Student: The target is a response regulator from Telmatobacter sp. DSM 110680: METKRPKVLVIDDEPTHADTLAMVLNISGFEAIAAHSATHGVDLAMQTAFDYLVTDVVMNGMNGIDAAIAIHRLLPNCRILLISGNNDTSPLLDAAIAQGHAFDILAKPVHPTVLLSYLRAPAGTIPE

The starting nanobody, numbered sequentially along its chain, is: EVQLVESGGGLVQAGGSLRLSCVASGIDIGDLVLAWYRQPPGNERDWVATIFEEEPVLADSVKGRFTVSRDNAKNTLYLQMNSLEPEDTATYYCWDLDNEIWGQGTLVTVSS

Backbone model:
């Protein structure tokens, strides 16, 4: 049985960033799809079983933490990584922790090689 | 400060060729994710090509006609455009994912 390329959902309301990051993942051994809103990302997760979610936290409309919670409920085995653009996301993160959610976080700017190292690492390992 | 400056645009007849350059300053381009976008008159920016390490990716509309490359010694990203069509008329921009910086653009006009 041949192993399929891991599927990655990328959510970012900046389309240029989302699309480019998905392209980098696609040429790097993954099958990545970009969504330009949290609601679009959740809709895609209803249709496709993703192995990874990479989402910006602060977005117009639904934020990335609420999207991560929704997608975790849809896809319990999906490994979730939040990308935070400022340190003032703490109230959102605190609310998620209070609900029993502890998501991995990388601070922006995230160089693609750092992201790839995280995605290639075994679950529960934080790349240096 | 990181800056990207495009050049090489101009007026060209359909079927012709142009090579665009994007010179970076303030950062080495070797490990960056770099892309070309274009904005046709009165329209939104459209993706043209991306390069990461040695792996180029091109939009379907330009595959087989355009190539993207970089010269690390000159700190320059290139877009070679062949078999140009009037639909390729646009302002061409380079973009850097890591710093999220756009250049100021270079105009390409393709006449029939």
């Amino acid at each position: 049985m041949e192993t399929k390329r891991p599927k990655v959902l990328v959510i970012d309301d900046e389309p240029t960033h989302a699309d480019t990051l998905a392209m980098v993942l696609n040429i790097s051994g993954f099958e990545a799809i970009a969504a330009h809103s949290a609601t679009h990302g959740v809709d895609l997760a209803m249709q496709t079983a993703f192995d990874y979610l990479v989402t910006d936290v602060v977005m117009n409309g639904m934020n990335g933490i609420d999207a991560a919670i929704a997608i975790h409920r849809l896809l319990p085995n999906c490994r979730i990584l939040l990308i935070s653009g400022n340190n003032d996301t703490s109230p959102l993160l605190d609310a998620a922790i209070a609900q029993g959610h502890a998501f991995d976080i990388l601070a922006k700017p995230v160089h693609p090689t750092v992201l790839l190292s995280y995605l290639r690492a075994p679950a529960g390992t934080i790349p240096e | 400060e990181v800056q990207l400056v495009e050049s090489g645009g101009g007026l060209v007849q359909a079927g012709g060729s142009l090579r665009l350059s994007c010179v970076a300053s303030g950062i080495d381009i070797g490990d960056l994710v770099l892309a070309w976008y274009r904005q046709p008159p009165g329209n939104e920016r459209d993706w043209v090509a991306t390069i990461f390490e040695e792996e180029p990716v091109l939009a379907d509309s330009v595959k087989g006609r355009f190539t993207v490359s970089r010269d690390n010694a000159k700190n320059t990203l290139y877009l070679q455009m062949n078999s140009l069509e009037p639909e390729d008329t646009a302002t061409y921009y380079c973009w850097d994912l890591d710093n999220e910086i756009w250049g100021q653009g270079t105009l390409v006009t393709v006449s029939s």

Tutor: Every structure and outcome here is predicted; none comes from a measurement.

Student: The binder's Glu100, in CDR3, rests against the target's His17. Would the E100D variant outcompete the starting design?

Tutor: Plausibly it would, and it becomes the current lead. Asp100 keeps that contact and adds a hydrogen bond to His17. The shorter side chain probably positions its carboxylate better, despite the like charge of the target's Glu14 nearby.

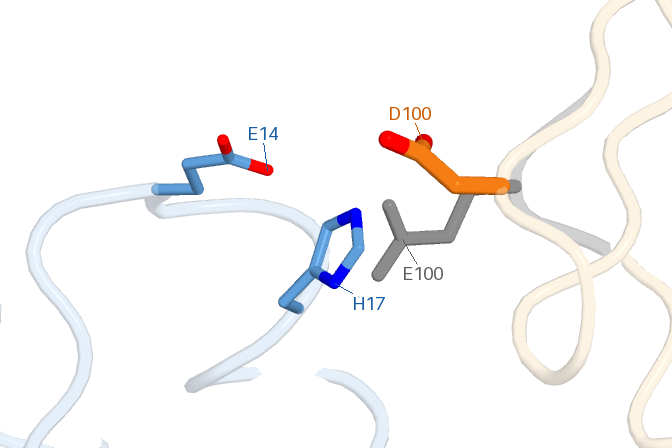
E100D beside the target's Glu14 and His17, with the old side chain gray, the new one orange and target residues blue. The close-ups each come from a single predicted structure, whose polar contacts are dashed; the text follows the consensus of the predictions, so the two can differ.

Student: Leu97, also in CDR3, touches the target's His17 and Thr20. Does L97I do anything to binding?

Tutor: Yes, it is predicted to weaken it greatly, leaving no reliable binding arrangement. Isoleucine is just as hydrophobic but branches next to the backbone, a shape that may fit poorly here.

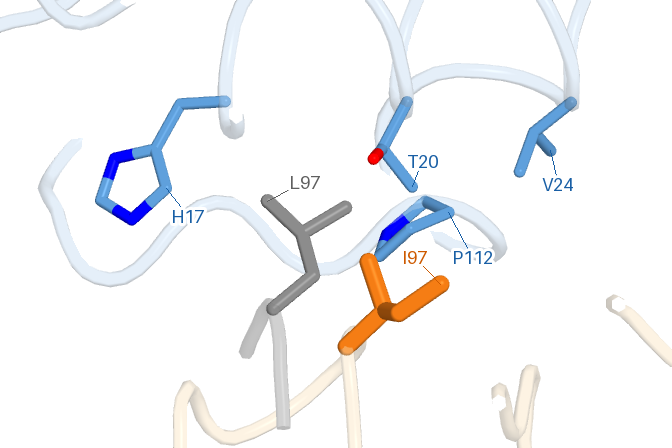
L97I with the target's His17, Thr20, Val24 and Pro112.

Student: Phe52, in CDR2, meets the target's Val24, Ile27, Pro112, Thr113 and Leu116. Does a variant with F52W and L97F hold on more tightly?

Tutor: Seemingly yes, and both mutations enter the current lead. Trp52 keeps those contacts except Thr113, while Phe97 adds the target's Leu21 to His17 and Thr20. Larger rings may fill this mostly nonpolar surface better, though their contributions aren't separated.

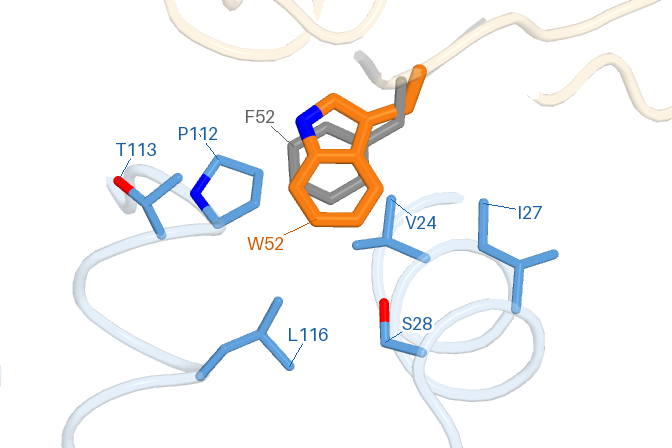
F52W with the target's Val24, Ile27, Pro112, Thr113 and Leu116.

Student: How would binding shift with F97T, replacing the ring that lies on the target's His17, Thr20 and Leu21?

Tutor: It would likely weaken sharply, and no dependable complex emerges. Threonine is small, polar and branched like isoleucine, so it probably cannot fill the ring's place.

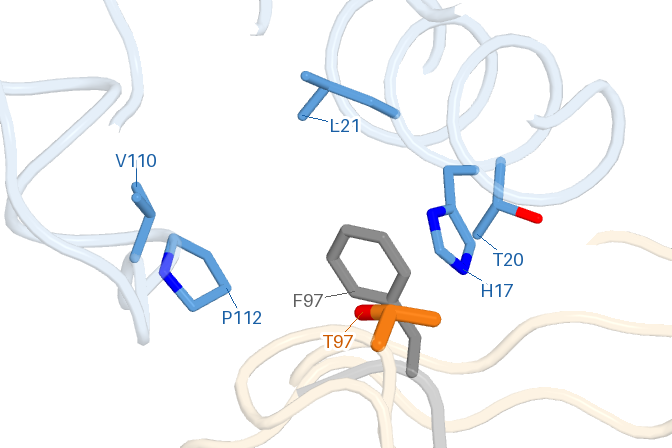
F97T with the target's His17, Thr20 and Leu21.

Student: Val33, in CDR1, touches the target's Val24 and Pro112, and Val57, in CDR2, touches its Met23. Is V33E with V57I an upgrade or a downgrade?

Tutor: A large predicted downgrade, with the binder's placement uncertain. Burying a charge against nonpolar residues is the likelier cause, but V57I could contribute.

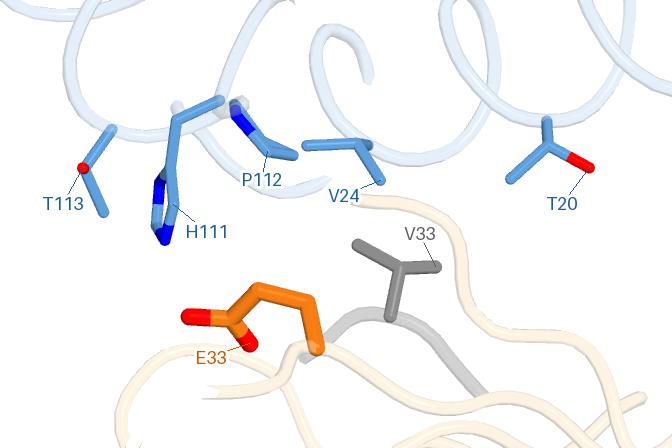
V33E with the target's Thr20, Val24 and Pro112.

Student: Trp52 covers the target's Val24, Ile27, Pro112 and Leu116. Would the W52V variant outcompete the current lead?

Tutor: No, plausibly it would lose. Val52 still reaches Val24 and Ile27 but gives up Pro112 and Leu116, suggesting that it takes a large side chain to span both patches.

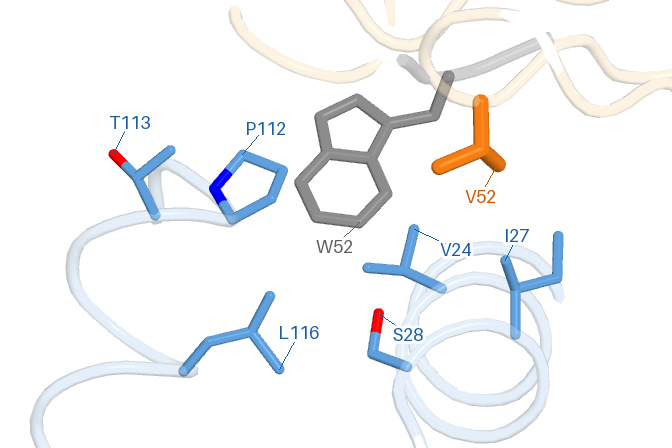
W52V with the target's Val24, Ile27, Pro112 and Leu116.

Student: In CDR2, Glu53 has no lasting contact and Glu55 only grazes the target's Ile27. Do E53Q and E55N together do anything to binding?

Tutor: Not really; the pair is predicted to be neutral and isn't kept. Asn55 settles against Ile27, while Gln53 stays unengaged. Neither negative charge appears essential.

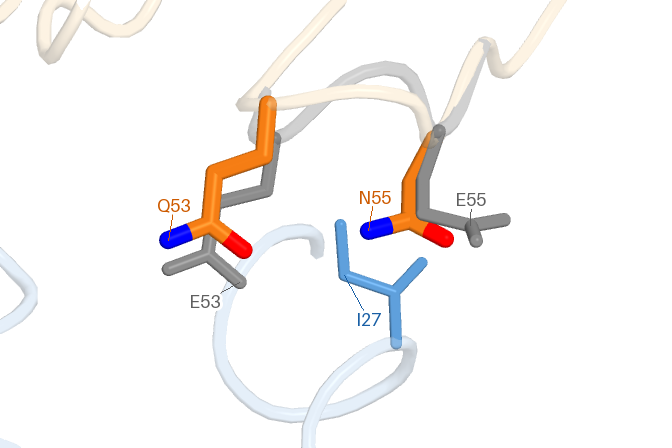
E55N and E53Q with the target's Ile27.

Student: Asp100 both touches and hydrogen-bonds to the target's His17. Does the D100Y variant hold on more tightly?

Tutor: Seemingly not; its grip loosens. Tyr100 lies against His17 and reaches the target's Lys108, but the hydrogen bond is gone, and the extra contact apparently doesn't compensate.

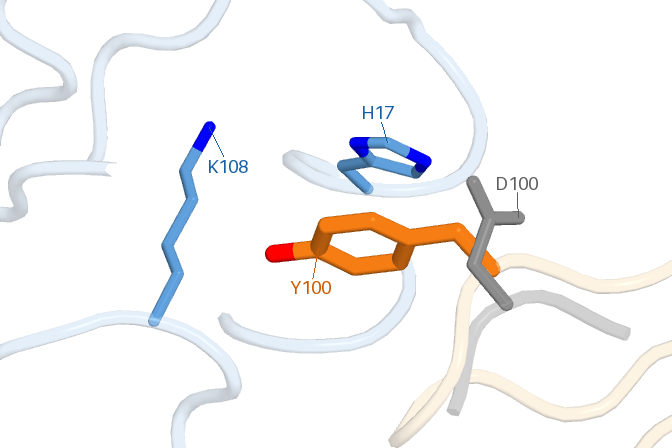
D100Y with the target's His17 and Lys108.

Student: Thr50, in CDR2, rests on the target's Met23, and Glu55 brushes its Ile27. How would binding shift with T50V and E55I?

Tutor: It would likely weaken. Ile55 contacts Ile27, but Val50 only skims the target's Thr20 and Met23, and the binder's Val57 loses Met23 too. Looser packing around that methionine may outweigh the gain.

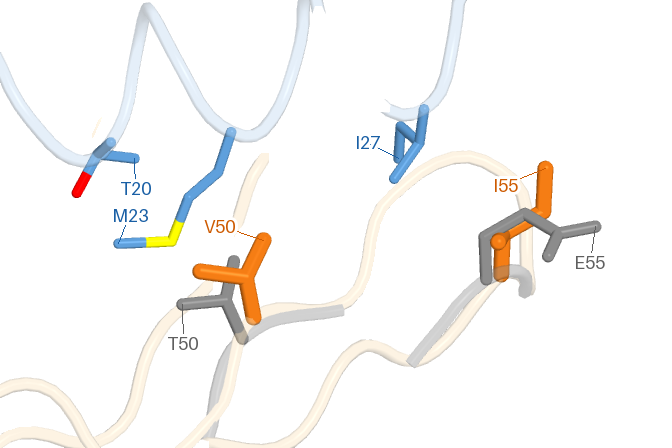
T50V and E55I with the target's Thr20, Met23 and Ile27.

Student: Back at Asp100, against the target's His17, is D100S an upgrade or a downgrade?

Tutor: A predicted downgrade. Ser100 keeps a hydrogen bond to His17 but no longer packs against it. Glutamate and tyrosine offer the packing without the bond, so aspartate's advantage may be providing both.

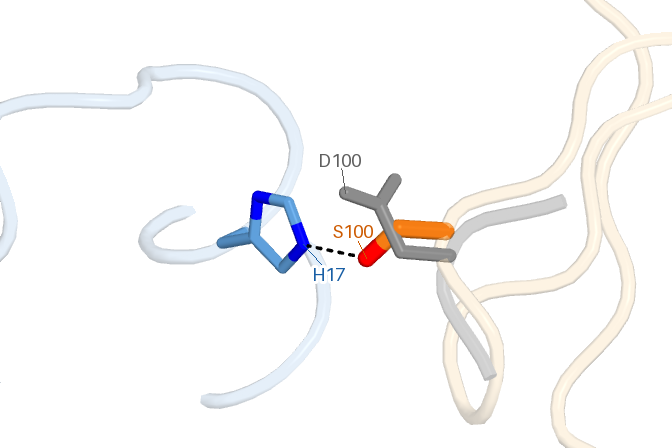
D100S with the target's His17.

Student: Phe97 contacts the target's His17, Thr20 and Leu21, and neighboring Asp98 lightly touches its loop from Pro109 to Pro112. Would F97L with D98H outcompete the current lead?

Tutor: No, plausibly it would lose. His98 rests on Pro109 and His111, but Leu97 falls short of Leu21. That lost contact could explain it, although His98 may share the cost.

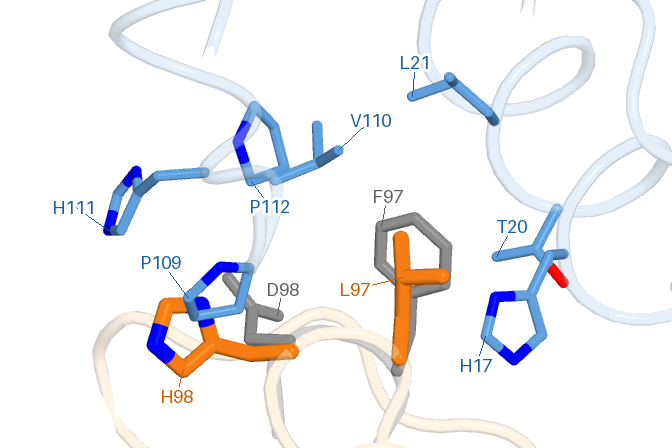
F97L and D98H with the target's His17, Thr20, Leu21, Pro109 and His111.

Student: Trp95, in CDR3, lies across the target's Thr16, His17 and Thr20. Does W95T do anything to binding?

Tutor: Yes, it is expected to weaken it severely, and the binder finds no convincing position. Threonine probably cannot replace the broad indole surface along this helix.

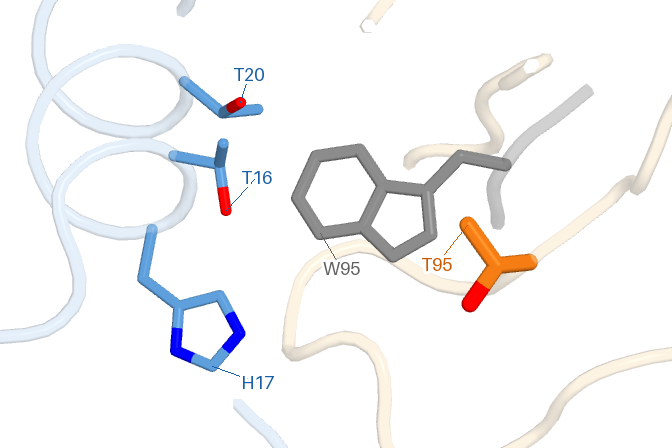
W95T with the target's Thr16, His17 and Thr20.

Student: Val33 meets the target's Val24 and Pro112, and Phe97 its His17, Thr20 and Leu21. Does a variant with V33I and F97H hold on more tightly?

Tutor: Seemingly not; its grip loosens greatly. Ile33 adds Thr20 to its contacts, but His97 retains only Thr20. A smaller, polar ring probably suits this spot poorly, though crowding by Ile33 isn't excluded.

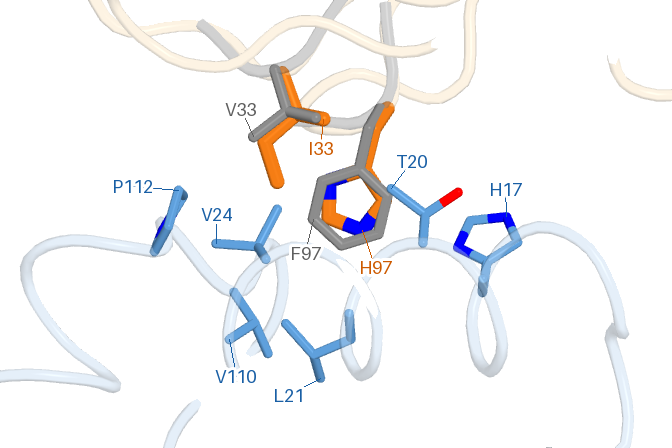
F97H and V33I with the target's His17, Thr20, Leu21, Val24 and Pro112.

Student: How would binding shift with W95G and D98Q, given that Trp95 covers the target's Thr16, His17 and Thr20, and Asp98 skims the loop around its His111?

Tutor: It would likely weaken drastically, with no trustworthy arrangement. Losing the tryptophan may suffice, as with W95T, so this says little about Gln98.

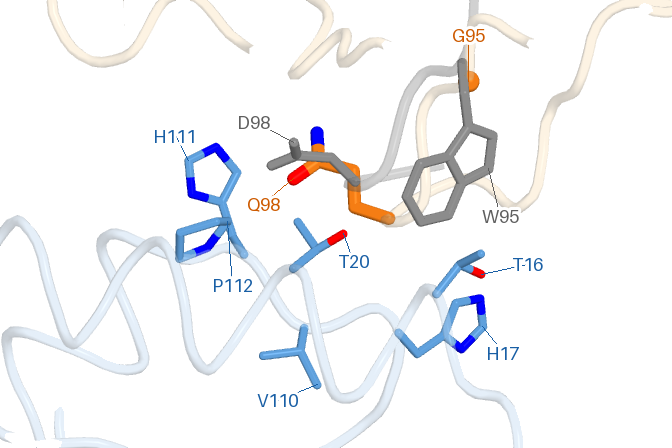
D98Q and W95G with the target's Thr16, His17, Thr20 and His111.

Student: Is V33T with F97I an upgrade or a downgrade? Val33 sits on the target's Val24 and Pro112, and Phe97 on its His17, Thr20 and Leu21.

Tutor: A steep predicted downgrade, without a settled complex. Ile97 is already poorly tolerated as a single mutation, so the effect of a hydroxyl at position 33 stays unclear.

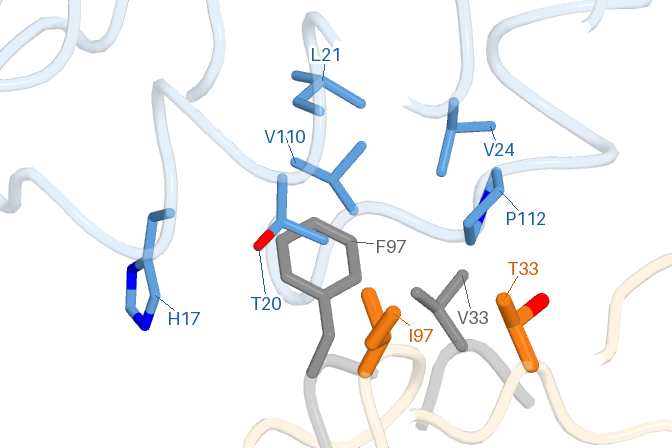
F97I and V33T with the target's His17, Thr20, Leu21, Val24 and Pro112.

Student: Glu55 grazes the target's Ile27, and Trp95 spans its Thr16, His17 and Thr20. Would E55F with W95Y outcompete the current lead?

Tutor: No, plausibly it would lose badly, and how it would sit is uncertain. Even tyrosine may be too small to replace Trp95, though bulky Phe55 could also interfere.

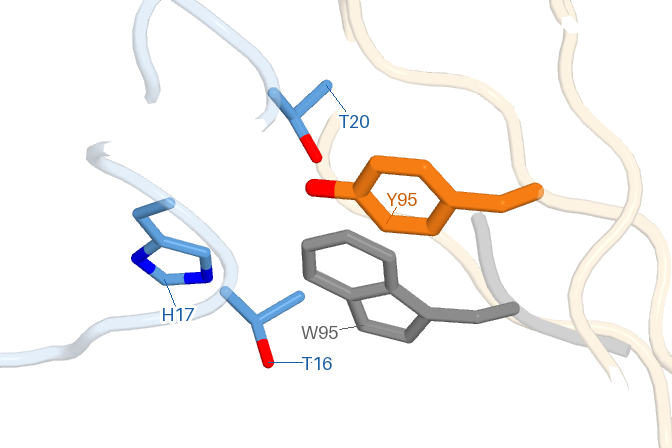
W95Y with the target's Thr16, His17 and Thr20.

Student: Asp31, in CDR1, has no stable contact in the current lead, while Phe97 touches the target's His17, Thr20 and Leu21. Do D31R and F97I do anything to binding?

Tutor: Yes, they are predicted to weaken it greatly, leaving no credible binding arrangement. Every variant with Ile97 behaves this way, so Arg31 can't be judged.

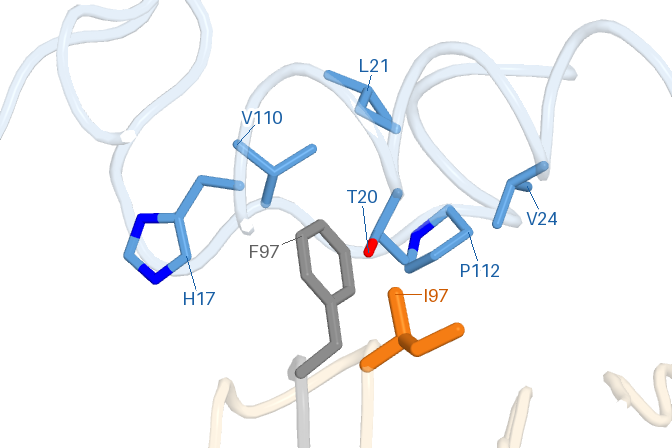
F97I with the target's His17, Thr20 and Leu21.

Student: Glu55 makes slight contact with the target's Ile27, as Asp98 does with its Pro109 to Pro112. Does a variant with E55N and D98L hold on more tightly?

Tutor: Seemingly yes, and it becomes the current lead. Leu98 packs against Pro109 and His111, and Asn55 against Ile27. The binder's Val57 also gains Ile27, while its Val33 loses Pro112. Since E55N looks neutral alongside E53Q, leucine against those two rings is the likelier source, but no variant isolates it.

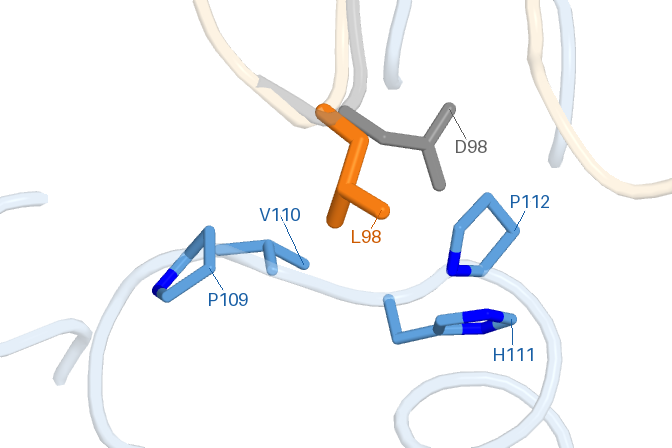
D98L with the target's Pro109, Val110, His111 and Pro112.

Student: Which design comes out best overall?

Tutor: That one, carrying F52W, E55N, L97F, D98L and E100D. It is predicted to bind far better than the starting nanobody, with a confidently modelled interface. Its sequence is: EVQLVESGGGLVQAGGSLRLSCVASGIDIGDLVLAWYRQPPGNERDWVATIWEENPVLADSVKGRFTVSRDNAKNTLYLQMNSLEPEDTATYYCWDFLNDIWGQGTLVTVSS

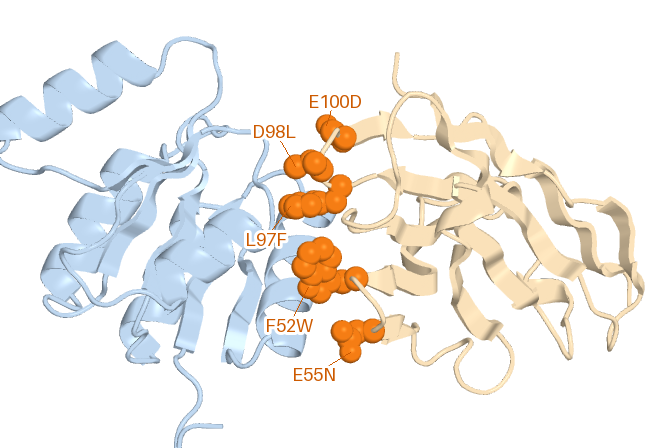
The whole final complex, with the target pale blue, the binder pale orange and side chains that differ from the start as orange spheres.

Student: What does this target want from a binder?

Tutor: The predictions favor broad, mostly nonpolar coverage of the target's helix from Thr16 to Ile27. In CDR3, they favor Trp95 over the target's Thr16, His17 and Thr20, Phe97 reaching its Leu21, and Asp100 both packing and hydrogen-bonding with His17. Leu98 seems to suit the target's Pro109 and His111.

In CDR2, they favor a large aromatic at position 52, bridging the target's Val24 and Pro112. The binder's Thr50, Val57 and framework Trp47 surround the target's Met23, its Val33 meets Val24, and its Asn55 meets Ile27.

They disfavor shrinking the binder's Trp95 or Trp52, putting isoleucine or threonine at 97, and replacing Asp100 with a side chain that only packs or only hydrogen-bonds. Histidine at 97 and a charge at 33 also look risky, though each appears only alongside another mutation.